# Substitutions in a nanobody designed against a monooxygenase

The target is a monooxygenase: MSKKILQINFKFKVPRTDYEKATFDQFAKPIANVKGLLWKVWIINEEKKEAGGIYLFNDESSLKAYIEGNIVAEVMKHPALSDIDAKIFDVMDKHSNVTHGPIG

The starting nanobody, numbered sequentially along its chain: QVQLQESGGGLVQAGGSLRLSCAASAAVAEFAVYGWYRQAPGKERAAAAAANKRGDTFAADSVKGRFTISRDNAKNTVYLQMNSLKPEDTAVYYCAALYRDGELGVYWGQGTQVTVSS

Here is the predicted structure of the unmutated complex.
């Protein structure tokens, strides 16, 4: 199985504290139960009003099911978010292991 | 790579209806998410309605019960049925989709103007 990285970035239109409060129950808790998700690192640049996450999925089919599901649809329509960008990457296993990347 | 083109906008009286169409150059059945966004004068663009690949739909509170998103896979077209239109619905309406055609991306149309007069 080939592990995949999903990177989603967006702008947020609310103060950081409101963003953190709103996303914990609506997104972080449900995302914790996503099948095939090995981990997600939540990222934020408050000065640029940009946030998002880096996700490691066990395989492409799990990633595909996630982006086709209700959580990503809710992100795409969320009134507090804009400029959503989404990218998929393969994991470079050798390099990641040498630098202690948490790929498995 | 994916082209989206909106049509069906125009001038309509309050209480009226419009149906917007979004013709796609790719199979809309394969869109991971598709949606309609609107930008009113002097405001930021905001989502009005969206759907996932299974066809589960979501609507903004301001349009719930009035706007319905749908698609026709045979015609490669996404629709927005807008009923009981109000002057505050006046905006440029954009179609958008999350789709993977080699690379994953969010694709946007050019927009169509909807004007609701009182």
């Amino acid at each position: 199985m080939s592990k995949k990285i999903l990177q989603i970035n967006f702008k947020f239109k609310v103060p950081r504290t409101d963003y953190e409060k709103a996303t914990f129950d609506q997104f972080a808790k449900p995302i914790a139960n996503v099948k095939g998700l090995l981990w997600k690192v939540w990222i934020i640049n408050e000065e640029k009003k940009e946030a998002g996450g880096i996700y490691l999925f066990n395989d492409e089919s799990s990633l595909k099911a996630y982006i086709e599901g209700n959580i990503v649809a809710e992100v795409m329509k969320h009134p507090a978010l804009s400029d959503i960008d989404a990218k998929i990457f393969d994991v470079m296993d050798k390099h990641s292991n040498v630098t202690h990347g948490p790929i498995g | 790579q994916v082209q989206l083109q909106e049509s069906g906008g125009g001038l309509v009286q309050a209480g009226g209806s419009l149906r917007l169409s979004c013709a796609a150059s790719a199979a809309v059945a394969e869109f991971a998410v598709y949606g309609w966004y609107r930008q009113a004068p002097g405001k930021e663009r905001a989502a009005a309605a969206a759907a996932n690949k299974r066809g589960d739909t979501f609507a903004a509170d301001s349009v719930k019960g009035r706007f319905t998103i749908s698609r026709d896979n045979a015609k490669n077209t996404v629709y927005l049925q807008m009923n009981s239109l109000k002057p505050e619905d006046t905006a440029v309406y954009y179609c958008a989709a999350l789709y993977r055609d080699g690379e994953l991306g969010v694709y946007w149309g050019q927009g169509t103007q909807v004007t609701v007069s009182s």

Every structure and effect described here comes from computational prediction, and no binding was measured.

## p.Ala32Phe

In the nanobody's CDR1, p.Ala32Phe is expected to reduce affinity sharply against the starting design, our first reference. Ala32 rests against the target's Ile67 and Glu68, whereas the variant cannot be placed on the target with confidence. A methyl group probably fits against this helix where an aromatic ring has no room.

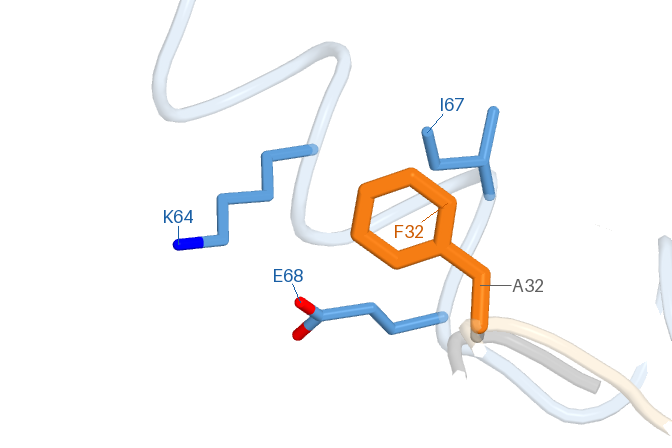
The p.Ala32Phe site near Lys64, Ile67 and Glu68, with the old side chain gray, the new one orange and target residues blue. Here and below, any dashes link polar atoms that lie close in one sampled model; the discussion ignores those that don't recur across predictions.

## p.Gly105Tyr

Lower affinity is predicted for p.Gly105Tyr in CDR3. Gly105 only grazes the target's Ala86, and with tyrosine the binding mode becomes uncertain. So faint a contact explains little, though the loop may need glycine's flexibility or small size.

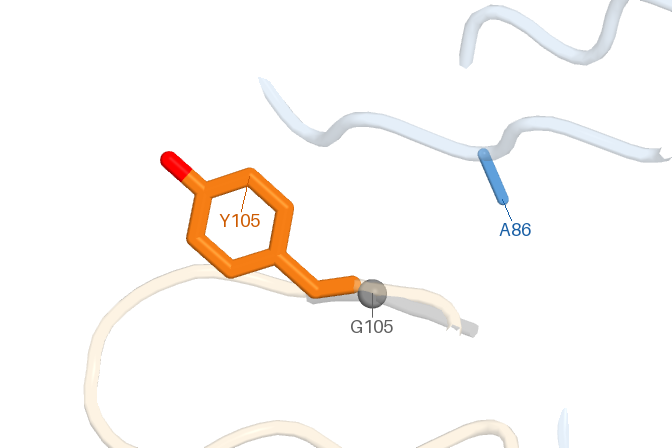
The p.Gly105Tyr substitution beside target Ala86.

## p.Val33Leu

The CDR1 substitution p.Val33Leu is expected to cost a great deal of affinity. Val33 nestles among the target's Val72, Ala73 and Met76, but no reliable complex emerges with leucine. Both side chains are hydrophobic, so leucine's extra length is the likely problem.

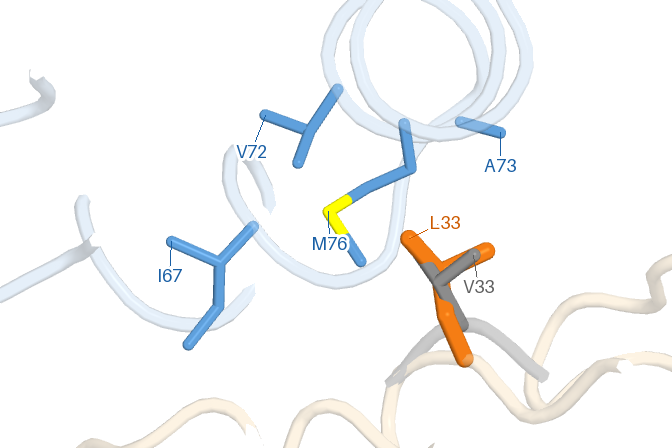
Target Ile67, Val72, Ala73 and Met76 around p.Val33Leu.

## p.Asp56Leu

With p.Asp56Leu in CDR2, predicted affinity falls steeply. Asp56 merely brushes the target's Asn70, yet the variant has no dependable docking position. The contacts do not account for this; perhaps aspartate helps shape the loop.

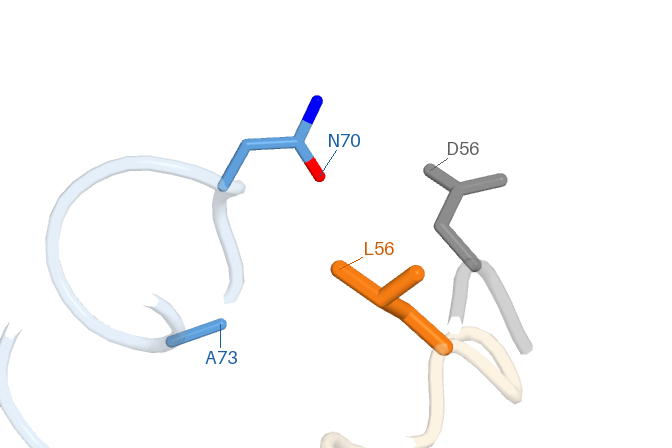
The p.Asp56Leu substitution with target Asn70 and Ala73.

## p.Lys53Arg

Also in CDR2, p.Lys53Arg is expected to reduce affinity greatly. Lys53 lies against the target's Glu68 and forms a salt bridge with it, despite the like charge of target Lys64 nearby. Arginine keeps the positive charge but leaves the complex poorly defined, suggesting that lysine's slimmer shape matters too.

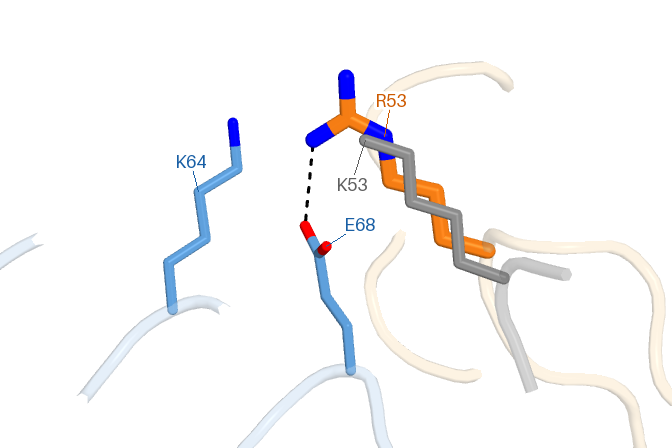
Target Lys64 and Glu68 next to p.Lys53Arg.

## p.Ala32Val

The model predicts reduced affinity for p.Ala32Val. Alanine's fit against the target's Ile67 and Glu68 again gives way to an uncertain placement. The penalty is milder than with phenylalanine, as one would expect if a tight space punishes added bulk.

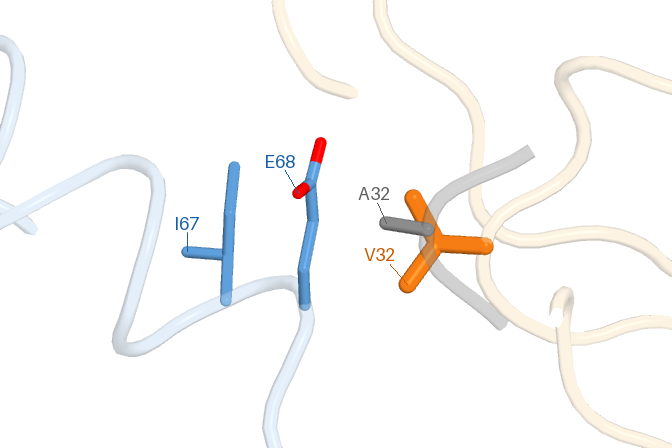
The p.Ala32Val substitution facing target Ile67 and Glu68.

## p.Val106Tyr

A large loss of affinity is expected from p.Val106Tyr in CDR3. Val106 makes a hydrophobic contact with the target's Met76, while the tyrosine variant finds no convincing way to sit. The ring may be too big for this spot.

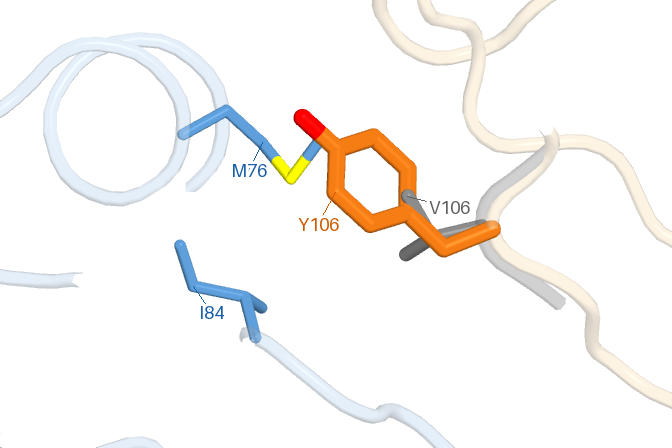
The p.Val106Tyr variant laid onto the earlier design's pose, with target Met76 and Ile84.

## p.Val106Trp

At the same position, p.Val106Trp is expected to reduce affinity severely. Valine's contact with target Met76 has no trustworthy counterpart in the tryptophan model. Taken together, the two aromatic variants suggest a need for a compact side chain.

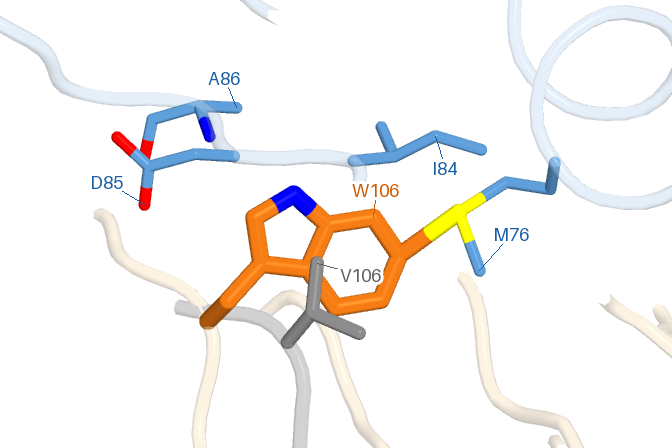
Target Met76, Ile84, Asp85 and Ala86 around p.Val106Trp.

## p.Arg54Lys

Predicted affinity is essentially unchanged by p.Arg54Lys in CDR2. Arg54 skims the target's Gly69 and Asn70, and lysine makes no lasting contact, so the position appears peripheral. The salt bridge from nanobody Glu44 to target Lys13 also disappears, with no evident net cost. The starting design remains the reference.

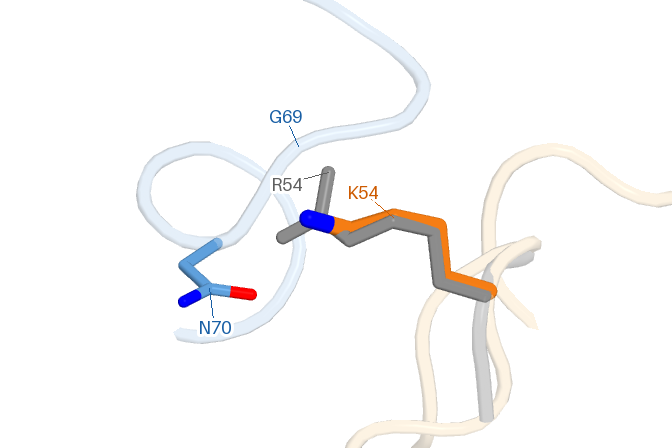
The p.Arg54Lys substitution near target Gly69 and Asn70.

## p.Lys53Tyr

For p.Lys53Tyr, the prediction is a major drop in affinity. Tyrosine cannot reproduce lysine's salt bridge to the target's Glu68, and the complex becomes doubtful. Since arginine also fares badly, the site seems to want lysine's particular combination of charge and shape.

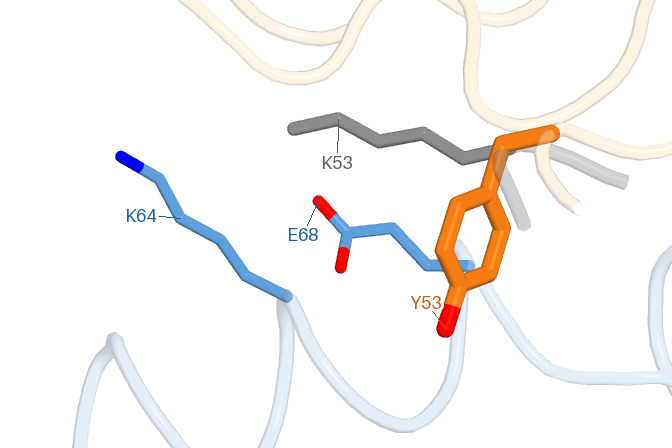
The p.Lys53Tyr substitution beside target Lys64 and Glu68.

## p.Val33Met

Affinity is expected to fall heavily with p.Val33Met. Where valine meets the target's Val72, Ala73 and Met76, methionine yields no well-defined arrangement. Like leucine, it probably reaches too far, and its flexibility does not seem to help.

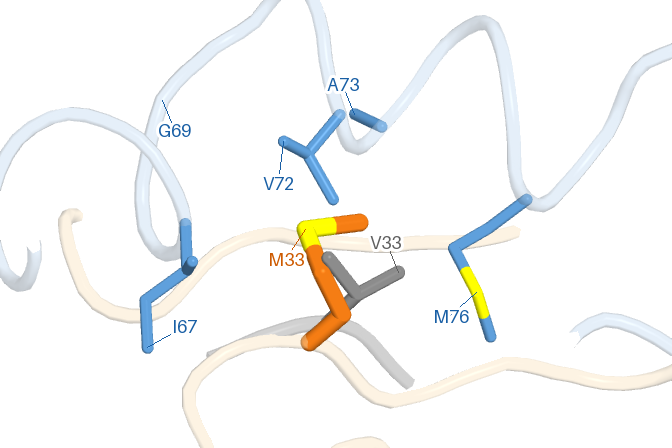
The p.Val33Met substitution among target Ile67, Gly69, Val72, Ala73 and Met76.

## p.Leu104Val

In CDR3, p.Leu104Val is expected to reduce affinity drastically. Leu104 covers Ala86 and Ile88 on a target strand, and the valine variant cannot be docked reliably. The shorter side chain may fall short of this hydrophobic surface.

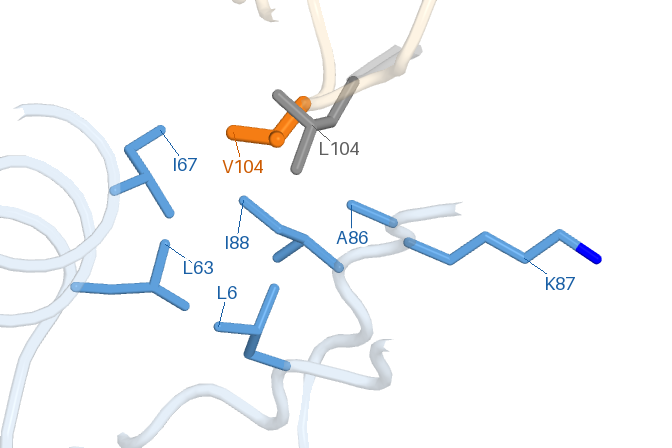
Target Leu6, Leu63, Ile67, Ala86, Lys87 and Ile88 around p.Leu104Val.

## p.Phe58Leu

The CDR2 substitution p.Phe58Leu is expected to enhance affinity. Phe58 leans on the target's Asn70, Ala73 and Lys77; leucine keeps Ala73 and Lys77 but trades Asn70 for Glu74. A smaller aliphatic group may follow the helix surface better, even though nanobody Ala50 loses touch with target Lys77. This variant becomes the reference.

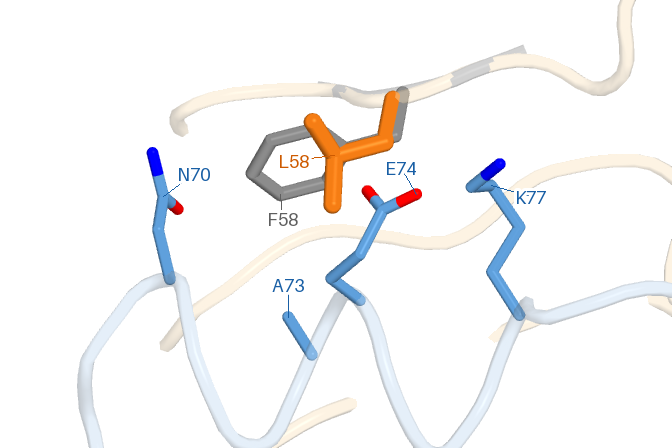
The p.Phe58Leu substitution with target Asn70, Ala73, Glu74 and Lys77.

## p.Arg100Tyr

Added to the new reference, p.Arg100Tyr in CDR3 raises predicted affinity. Arg100 forms a salt bridge with the target's Glu60 and touches Ile88. Tyrosine hydrogen-bonds to Glu60 instead, while lying against Glu60, Lys64 and Ile88. Its ring plausibly covers this mixed surface better, and it brings no positive charge near Lys64. The reference now carries Leu58 and Tyr100.

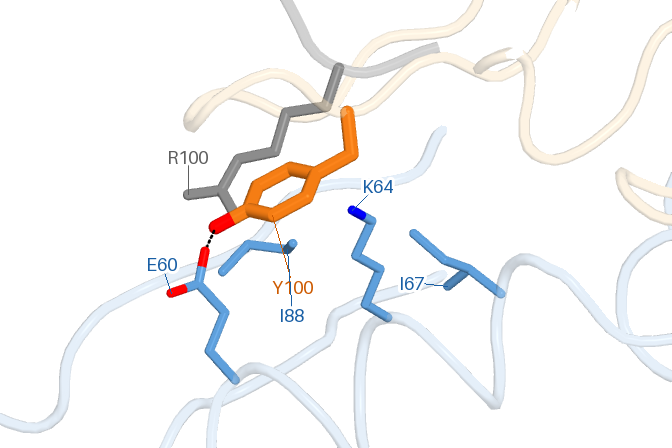
Target Glu60, Lys64, Ile67 and Ile88 around p.Arg100Tyr.

## p.Asn52Thr

No appreciable change in affinity is expected from p.Asn52Thr in CDR2. Asparagine's hydrogen bond to the target's Asn70 becomes a simple packing contact, and nanobody Tyr100 loses its contact with target Lys64. The hydrogen bond therefore looks dispensable, but with nothing gained, the reference keeps Asn52.

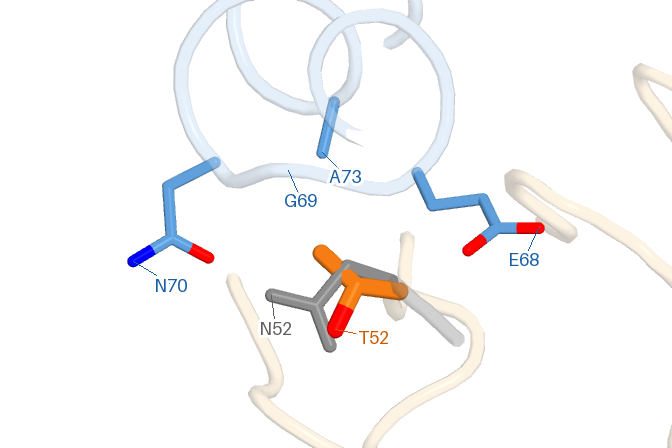
The p.Asn52Thr substitution near target Glu68, Gly69, Asn70 and Ala73.

## p.Ala50Val

In CDR2, p.Ala50Val is expected to enhance affinity greatly. Ala50 has at most a marginal contact with the target's Lys77, whereas valine meets both Lys77 and Ala73. Nanobody Leu98 also comes into contact with target Met76. The added methyl groups probably fill a gap against the helix and settle the surrounding interface. Val50 joins the reference.

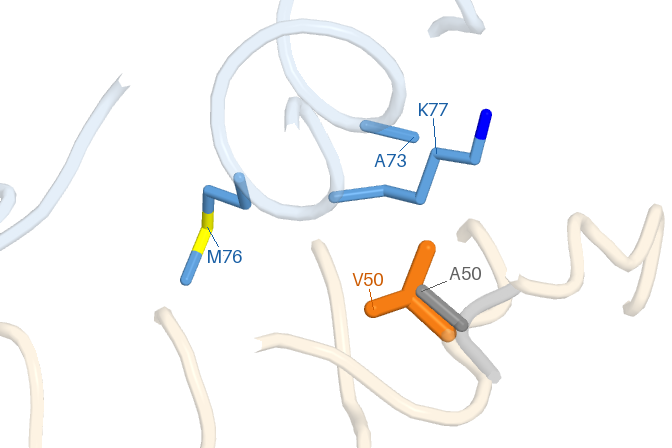
The p.Ala50Val substitution facing target Ala73, Met76 and Lys77.

## p.Leu98Val

Predicted affinity drops a long way with p.Leu98Val in CDR3. Both leucine and valine touch the target's Met76, and the variant even adds contacts from nanobody Tyr37 to Met76 and from nanobody Val106 to target Asp85. These contacts do not explain the loss, though the shorter side chain might fill the space less well. Leu98 stays.

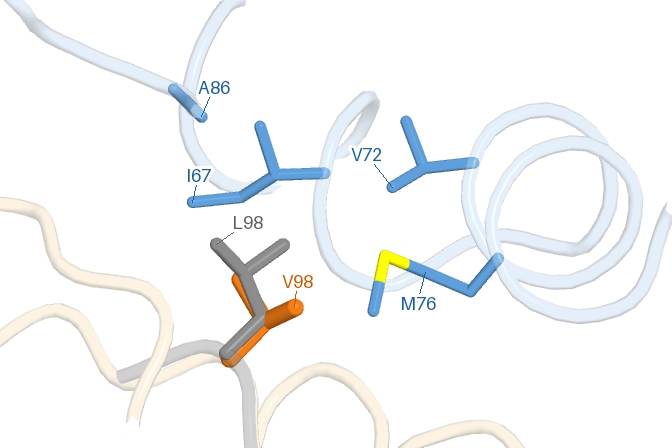
Target Ile67, Val72, Met76 and Ala86 around p.Leu98Val.

## The design with p.Ala50Val, p.Phe58Leu and p.Arg100Tyr

The best design combines these three substitutions. It has a confidently modelled interface and is expected to bind far more tightly than the starting nanobody.

Its sequence: QVQLQESGGGLVQAGGSLRLSCAASAAVAEFAVYGWYRQAPGKERAAAAVANKRGDTLAADSVKGRFTISRDNAKNTVYLQMNSLKPEDTAVYYCAALYYDGELGVYWGQGTQVTVSS

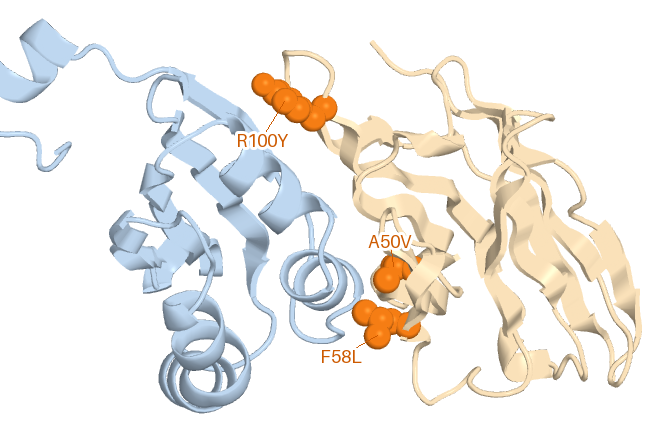
The whole final complex, with the target pale blue, the nanobody pale orange and the side chains that differ from the start as orange spheres.

## What this target wants from a binder

The predictions favor closely sized hydrophobic side chains along the target's helical surface from Ile67 to Lys77. On the nanobody, that means alanine at 32, valine at 33, 50 and 106, and leucine at 58 and 98. Target Met76 is a hub, met by Val33, Leu98 and Val106, with its backbone hydrogen-bonded to nanobody Tyr37. On the neighboring strand, target Ala86 to Ile88 appear to need the reach of nanobody Leu104.

Among the polar contacts, the models favor lysine at nanobody position 53 for target Glu68, and tyrosine at 100 to combine packing with a hydrogen bond to target Glu60. Nanobody Glu44 and Arg45 engage target Lys13 but were never substituted, while positions 52 and 54 tolerate the conservative changes tried.

The predictions argue against adding bulk at nanobody positions 32, 33, 105 and 106, shortening Leu98 or Leu104, and replacing Lys53. They also favor keeping Asp56, a reminder that a residue with almost no target contact may still matter.